Interviewer: The target is the addiction module toxin RelE from Nitrospirillum: MRVILTPQAQAEYIEAIEWYRQQAPGLDKRLRAAFADTRKRIAAGPLRFPSTIGGTRRARLRDFPYLVIYRLAGDTIQVVAFFHTSRRPRQWQRRM

The starting nanobody, numbered sequentially along its chain, is: EVQLQASGGGFVQPGGSLRLSCAASGATGRGIGSGWFRQAPGKEREFVSAIGSGSINSHYYADSVKGRFTISRDNSKNTVYLQMNSLRAEDTATYYCAWFIQDEDGDINPYWGQGTQVTVSS

Modelled complex:
Amino acid sequence: MRVILTPQAQAEYIEAIEWYRQQAPGLDKRLRAAFADTRKRIAAGPLRFPSTIGGTRRARLRDFPYLVIYRLAGDTIQVVAFFHTSRRPRQWQRRM
Amino acid sequence: EVQLQASGGGFVQPGGSLRLSCAASGATGRGIGSGWFRQAPGKEREFVSAIGSGSINSHYYADSVKGRFTISRDNSKNTVYLQMNSLRAEDTATYYCAWFIQDEDGDINPYWGQGTQVTVSS
């Protein structure tokens, strides 16, 4: 199955990359690797992650405080949010 | 190699308007979206707006600018625009455009333009 990001999820992911780039050398590279691993795990079993609102599911990144919020659209997995766990969930839920 | 030229910043009174432009030249790769970010002195860079390639409803806005800012794209000029209306002092920042390019591993990489200063002051 193909994994794509909405423009808003793209922007959130890029914000996270820039944040970790500023914190320490190599943290942005580790974030990218963690998200790549999460995309592979979702593609391998898209229904095994917990359900949430609006027909979406959530997968947590390893080692980083982010949630990947996604939905199934045909044979495509659409990531609708790349969301820091300390932020209020309503911020991404309004996109539904 | 992609090059981004951002322009349109300036000084404006509260309630005024500005239009930012970001023109891309060179090989842009697999562009999948464009966006605007801003950074005020002493603050973290924050998201403003983004627009995806293709579909209707492929654009969105930070809550702080929704209803006041409009993002658009002219594919014939390879340019993204940010129309900023009803400007407020808290909109004062350096505004950066980004082109979002997907690499061969499927990861998304930003290419940044130089910043353009927007100053809203009475």
């Amino acid at each position: 199955m193909r994994v794509i990001l909405t423009p808003q999820a793209q922007a959130e992911y890029i914000e996270a990359i820039e944040w970790y780039r500023q914190q320490a050398p190599g943290l942005d590279k580790r974030l990218r690797a963690a998200f790549a691993d999460t995309r592979k795990r979702i593609a391998a079993g898209p229904l095994r992650f917990p359900s949430t609102i609006g027909g979406t599911r959530r997968a947590r990144l390893r080692d980083f405080p982010y949630l990947v919020i996604y939905r199934l659209a045909g044979d495509t997995i659409q990531v609708v949010a790349f969301f820091h766990t300390s932020r209020r969930p309503r911020q991404w839920q309004r996109r539904m | 190699e992609v090059q981004l030229q951002a322009s349109g910043g300036g000084f404006v009174q509260p309630g005024g308007s500005l239009r930012l432009s970001c023109a891309a030249s060179g090989a842009t790769g697999r562009g999948i979206g464009s966006g605007w970010f801003r950074q005020a002195p002493g603050k973290e860079r924050e998201f403003v707006s983004a627009i995806g390639s293709g579909s209707i409803n492929s654009h969105y806005y930070a809550d702080s600018v929704k209803g006041r800012f409009t993002i658009s794209r002219d594919n014939s000029k390879n340019t993204v625009y940010l129309q900023m209306n009803s400007l407020r002092a808290e909109d004062t920042a350096t505004y950066y455009c980004a082109w979002f390019i997907q690499d061969e591993d499927g990861d998304i990489n930003p290419y940044w333009g130089q910043g353009t200063q927007v100053t809203v002051s009475s």

Designer: All the structures and binding changes here come from computation, with nothing measured in the lab.

Interviewer: The binder's G33, in CDR1, only grazes target Q10. Will the target be bound less tightly after G33N?

Designer: Yes, less tightly, in the prediction. The asparagine hydrogen-bonds to target Q10 and the L5 backbone and rests against P7. But binder I32 loses target Q10, and binder D107 loses target Y13, so the new bonds may cost more than they return. The start remains the working design.

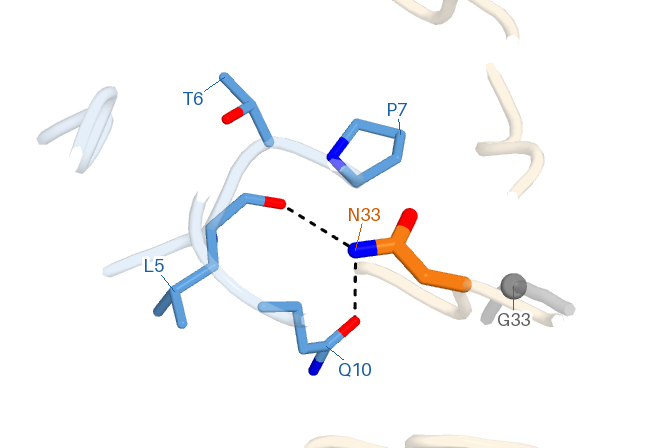
G33N beside target L5, P7 and Q10, with the old side chain gray, the new one orange and target residues blue. Throughout, dashed lines are the polar contacts of just the one model drawn; only those that persist from model to model count as bonds in the text.

Interviewer: In CDR3, I108 lies against target L5, Q10 and Y13, and its backbone hydrogen-bonds to target R32. If I108D were made, would you call the result a stronger or weaker binder?

Designer: Weaker, as modelled, and with no reliable placement on the target. A carboxylate is costly to take out of water and probably suits this largely nonpolar patch poorly. Isoleucine stays.

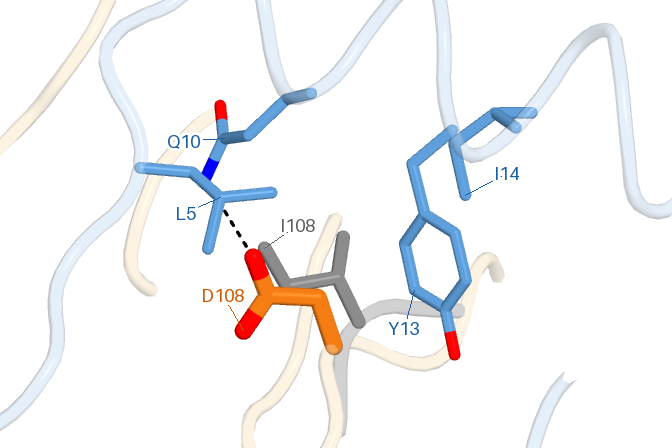
I108D with target L5, Q10, Y13 and I14.

Interviewer: G52, in CDR2, just brushes target P7. Pick the right word for the G52D variant's binding: stronger or weaker?

Designer: Weaker, and predicted to be much weaker, so glycine is kept. No convincing complex emerges. There may be little room beside the proline, which also offers nothing to offset a charge.

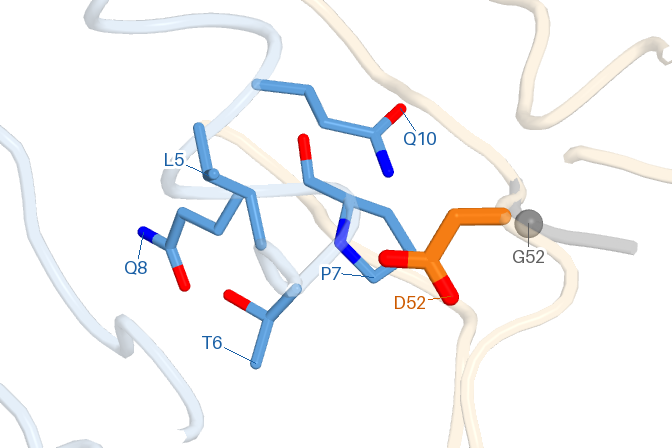
G52D laid onto the earlier pose, near target P7, Q8 and Q10.

Interviewer: A50, G52 and S58 in CDR2 each touch target P7 lightly. Would you expect A50E, G52V and S58Y together to destabilise the complex?

Designer: Yes, it is expected to be greatly destabilised, with the binding position left uncertain. All three side chains grow, which could crowd that proline, but their effects can't be separated. None is adopted.

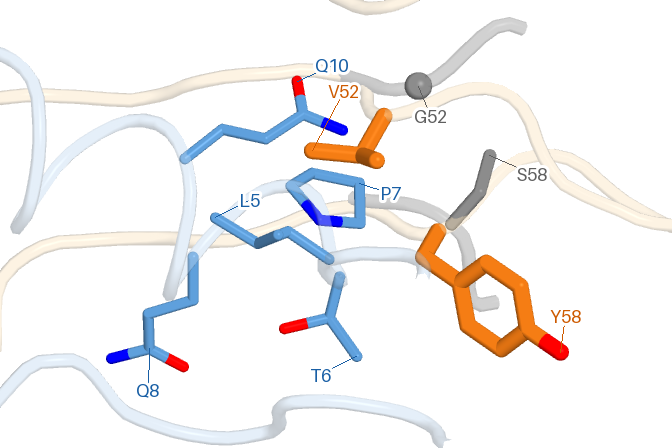
G52V and S58Y laid onto the earlier pose, near target T6, P7 and Q8.

Interviewer: Now S58T, D107E and I108K. Binder S58 skims target P7, and I108 covers the target's L5 and Y13 patch. D107, in CDR3, hydrogen-bonds to target Y13 and forms a salt bridge with target R32. Does this set reduce affinity?

Designer: Yes, predicted affinity falls sharply, and the binder finds no dependable fit. Glutamate keeps the charge but reaches further, while lysine brings a positive charge to a nonpolar site near target R32. Either could matter, and the set is dropped.

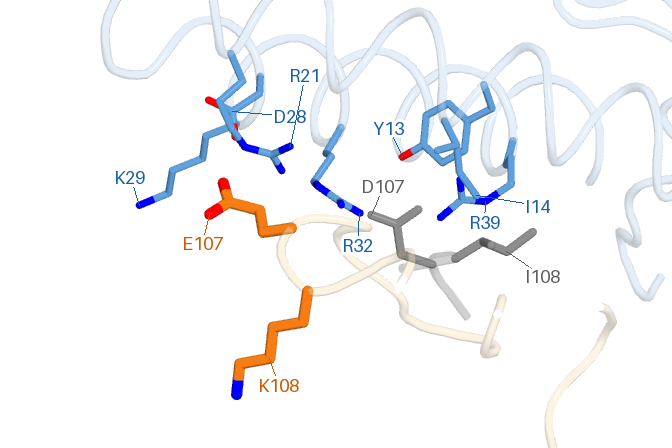
I108K and D107E laid onto the earlier pose, with target Y13, I14, R32 and R39.

Interviewer: Back at binder G52, on the edge of target P7, does G52Y strengthen binding?

Designer: No, modelled binding gets far weaker, again without a clear pose. Aromatic rings often stack well on proline, yet tyrosine, aspartate and the variant containing valine all fare badly. That suggests a need for glycine's small size or backbone freedom, so it stays.

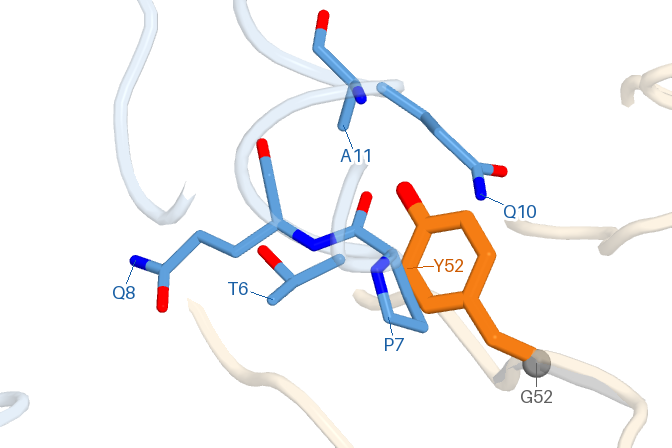
G52Y laid onto the earlier pose, near target P7, Q8 and A11.

Interviewer: The binder's I32, in CDR1, leans on target Q10. Will the target be bound less tightly after I32V?

Designer: No, it is predicted to be held more tightly, and this becomes the working design. Valine, one carbon smaller, hardly reaches Q10, and binder framework residue F47 loses its packing against target E15. Those contacts don't explain the gain.

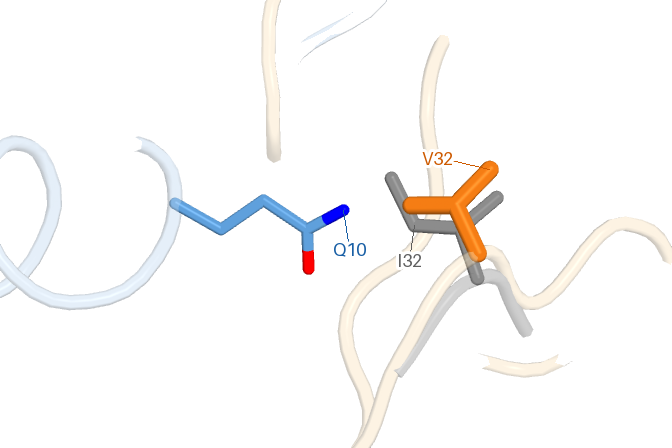
I32V next to target Q10.

Interviewer: Binder G33 is in faint contact with target Q10, and A50 now sits against target P7. With G33T and A50V, would you call the result stronger or weaker?

Designer: Neither; the prediction is comparable to before. Threonine hydrogen-bonds to target Q10 and meets P7, while valine touches target P7 and A11. These modest enlargements seem tolerated as a pair, but the added contacts bring no clear benefit, and the working design is unchanged.

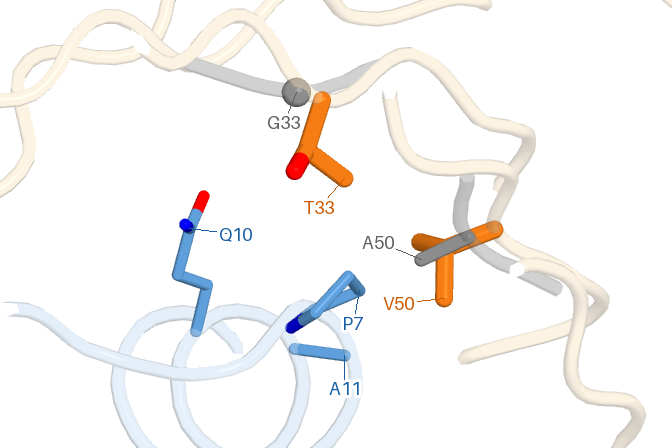
A50V and G33T with target P7, Q10 and A11.

Interviewer: In CDR3, the D105 backbone hydrogen-bonds to target R39, G106 grazes that arginine, and D107 holds target Y13 and R32. Is binding stronger or weaker with D105I, G106A and D107A?

Designer: Far weaker by prediction, with no trustworthy arrangement. The loop gives up two negative charges near target arginines, along with a flexible glycine. Losing the salt bridge is a plausible cause, though this variant doesn't isolate it. All three are discarded.

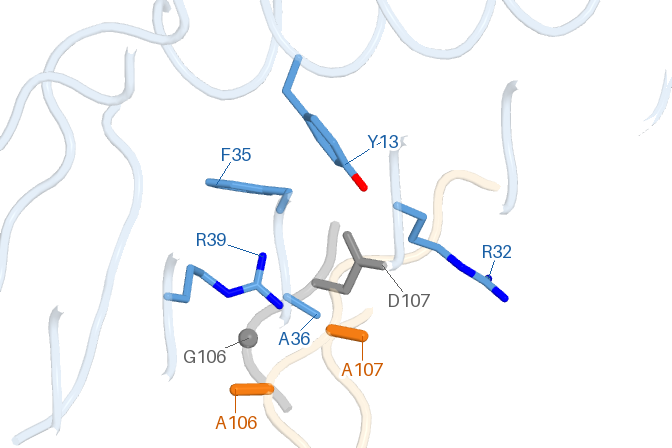
D107A and G106A with target Y13, R32 and R39.

Interviewer: Binder G52 and G106 lightly touch target P7 and R39 respectively, while I108 now nestles against target Q10, Y13 and I14. Would you expect G52L, G106A and I108T to destabilise the complex?

Designer: Yes, severely, according to the prediction, which settles on no firm pose. Leucine adds bulk where glycine seems needed, and threonine makes position 108 smaller and more polar. Both echo earlier losses, so little can be said about the alanine. Nothing carries forward.

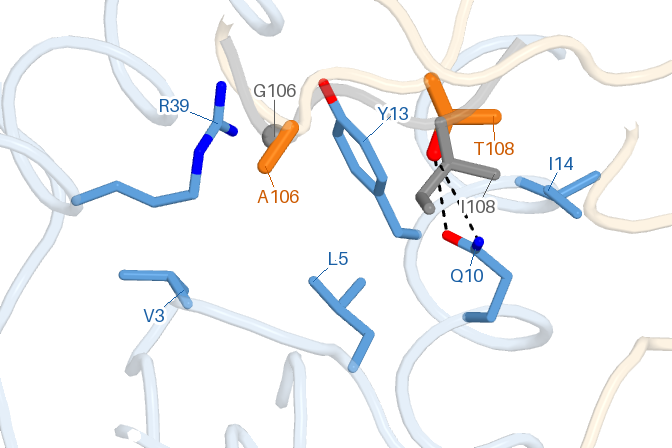
I108T and G106A with target Q10, Y13, I14 and R39.

Interviewer: Take D107N alone, at the aspartate that bonds to target Y13 and R32. Does it reduce affinity?

Designer: Yes, computed affinity drops steeply. Asparagine only skims target R32, A33, A36 and R39. The binder shifts, gaining contacts with target I4 and R39 but losing framework contacts with target E15 and W19. Since asparagine is nearly the same shape as aspartate, the negative charge probably anchors the loop. D107 stays.

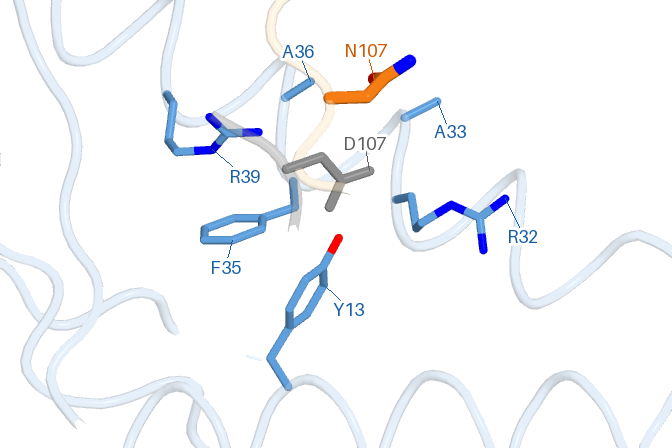
D107N with target Y13, R32, A36 and R39.

Interviewer: Binder V32, G106 and N109 make only marginal contact with target Q10, R39 and R32 respectively. Do V32I, G106Y and N109F strengthen binding?

Designer: Yes, predicted binding strengthens, giving a new working design. The restored isoleucine meets target Q10, tyrosine lies against R2 and V3 on a target strand, and phenylalanine rests on target R32. Aromatic faces pair well with arginine's flat, charged end, so the two CDR3 rings may be helping, although they arrive together and neither can take the credit.

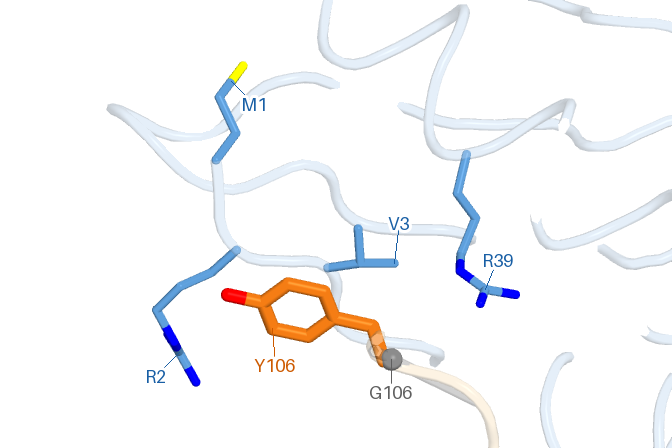
G106Y with target M1, R2, V3 and R39.

Interviewer: Binder D105 has its backbone bond to target R39, and F109 lies on target R32. Will the target be bound less tightly after D105S and F109N?

Designer: Yes, much less tightly in the model, so both are rejected. Asparagine hydrogen-bonds to target R32, but serine loses the R39 bond and merely brushes target A36 and K40. The pose moves, and binder Y106 leaves target R2 for A36. The ring at 109, the charge at 105, or both may help position the loop.

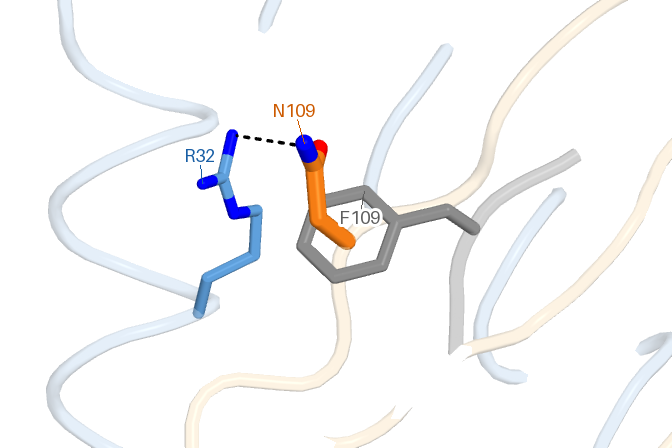
F109N beside target R32.

Interviewer: Neither I56 in CDR2 nor I101 in CDR3 has a consistent contact with the target. Would I56D and I101W make a stronger or weaker binder?

Designer: Neither; modelled binding is about the same. The new residues also make no lasting contact, which probably explains why such big chemical changes pass. Binder I108 loses target Q10 at no evident cost. The working design stands.

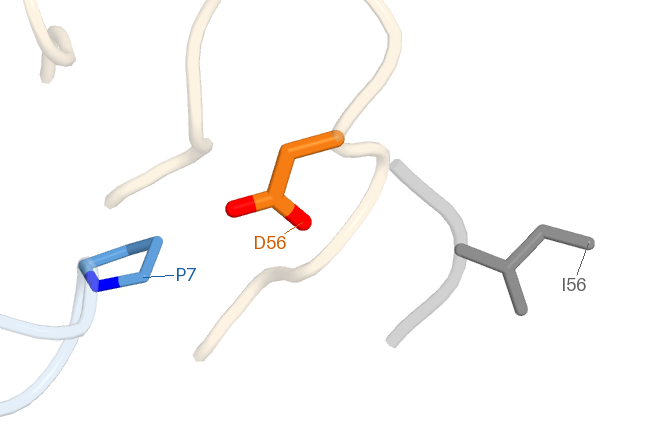
I56D near target P7, with the old binder laid onto the new pose.

Interviewer: In CDR1, G31 has no regular target contact, and I32 rests on target Q10. Which word fits binding with G31Y and I32V, stronger or weaker?

Designer: Stronger, the prediction says, and both enter the working design. Valine now lies against Q10 and hydrogen-bonds to it through its own backbone. Tyrosine finds no steady partner, though replacing glycine could restrict the loop's shape. Valine helped alone earlier, but in a different background, so the share of each is unknown.

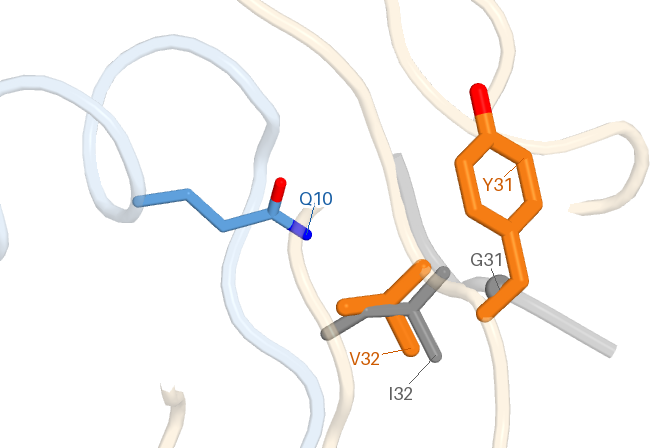
I32V and G31Y near target Q10.

Interviewer: Next door, binder G33 still just skirts target Q10. Would you expect G33Y to destabilise the complex?

Designer: Yes, the modelled complex is heavily destabilised and has no well-defined pose. Threonine was tolerated here alongside A50V, asparagine hurt, and tyrosine hurts more, which suggests limited space. Glycine remains.

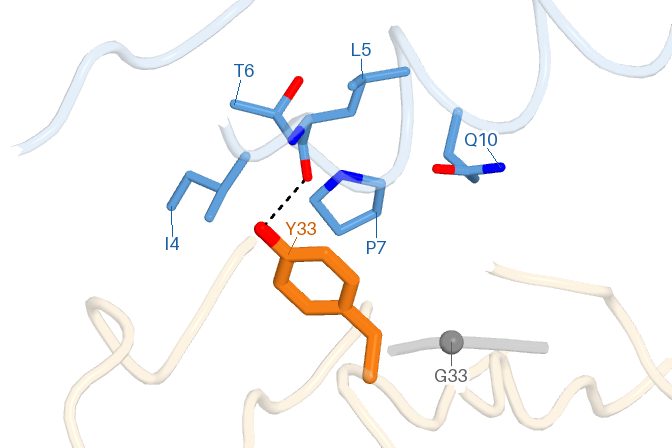
G33Y with target L5, P7 and Q10.

Interviewer: Binder A50 lightly touches target P7 and A11, I56 has no stable contact, and D107 grips target Y13 and R32. Do A50Q, I56L and D107S reduce affinity?

Designer: Yes, expected affinity falls a long way, with no credible docking. Serine can't form the salt bridge, which could be enough given the D107N result, though glutamine may also crowd position 50. These are left out.

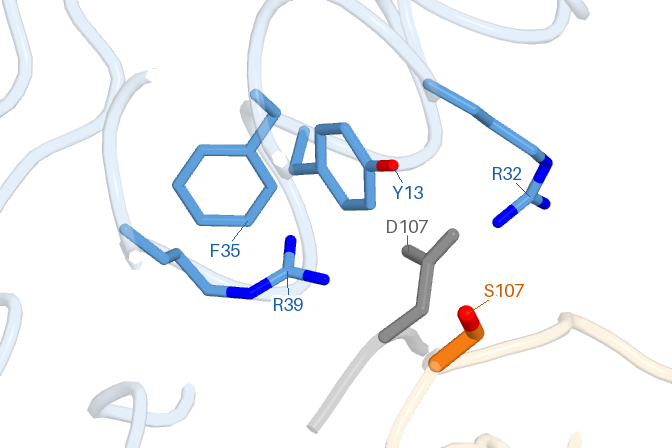
D107S laid onto the earlier pose, with target Y13, R32 and R39.

Interviewer: In CDR3, F100 presses on target Q10 and I14, D105 keeps its backbone bond to target R39, and I108 covers target L5, Y13 and I14. Do F100P, D105E and I108V strengthen binding?

Designer: No, predicted binding is far weaker, and the placement is unresolved. Proline removes a ring and constrains the backbone, while valine trims the nonpolar contact. Both could loosen the hold around target I14, but no single cause is established. The working design is retained.

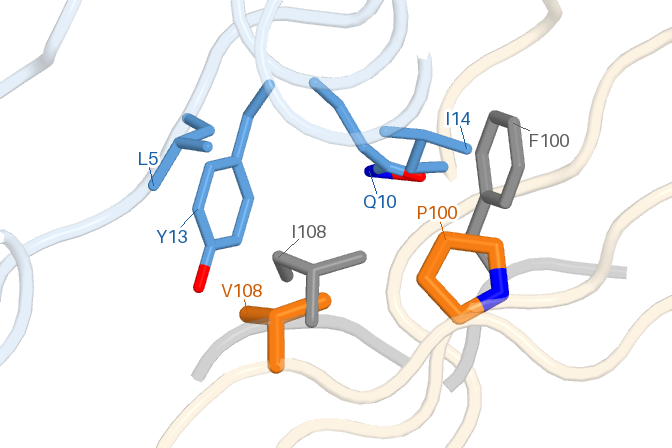
I108V and F100P with target L5, Q10, Y13 and I14.

Interviewer: Which design comes out best overall?

Designer: The one carrying G31Y, I32V, G106Y and N109F. It is predicted to bind far better than the start, with a confidently modelled interface: EVQLQASGGGFVQPGGSLRLSCAASGATGRYVGSGWFRQAPGKEREFVSAIGSGSINSHYYADSVKGRFTISRDNSKNTVYLQMNSLRAEDTATYYCAWFIQDEDYDIFPYWGQGTQVTVSS

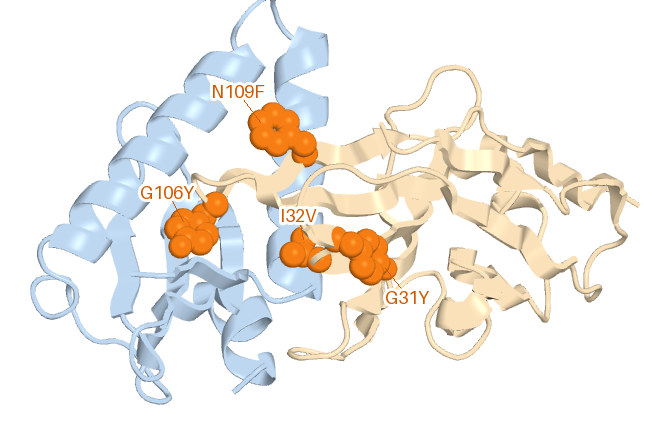
The final complex, with the target pale blue, the binder pale orange and side chains that differ from the start as orange spheres.

Interviewer: What does this target want from a binder?

Designer: The predictions favor a CDR3 that combines a negative charge with nonpolar cover. Aspartate at 107 pairs with target R32 and Y13, and isoleucine at 108 lies across target L5, Y13 and I14; these have the most direct support. Binder F100, P110 and W112 also surround target I14. Aromatics at 106 and 109, against target R2, V3 and R32, belong to the best combination, as does D105 with its backbone bond to target R39.

In CDR1, they favor valine at 32 against target Q10, accompanied by Y31. Binder framework residues F37, F47 and Y60 cover the target helix from P7 to E15, while E44 and R45 bond to target W19 and E18, though none of these framework positions is varied.

Near target P7 and Q10, the predictions favor small residues: glycine at 52, and little bulk at 33 and 50. They argue against neutralising 107, putting a charge at 108, or adding hydrogen bonds at the expense of established contacts.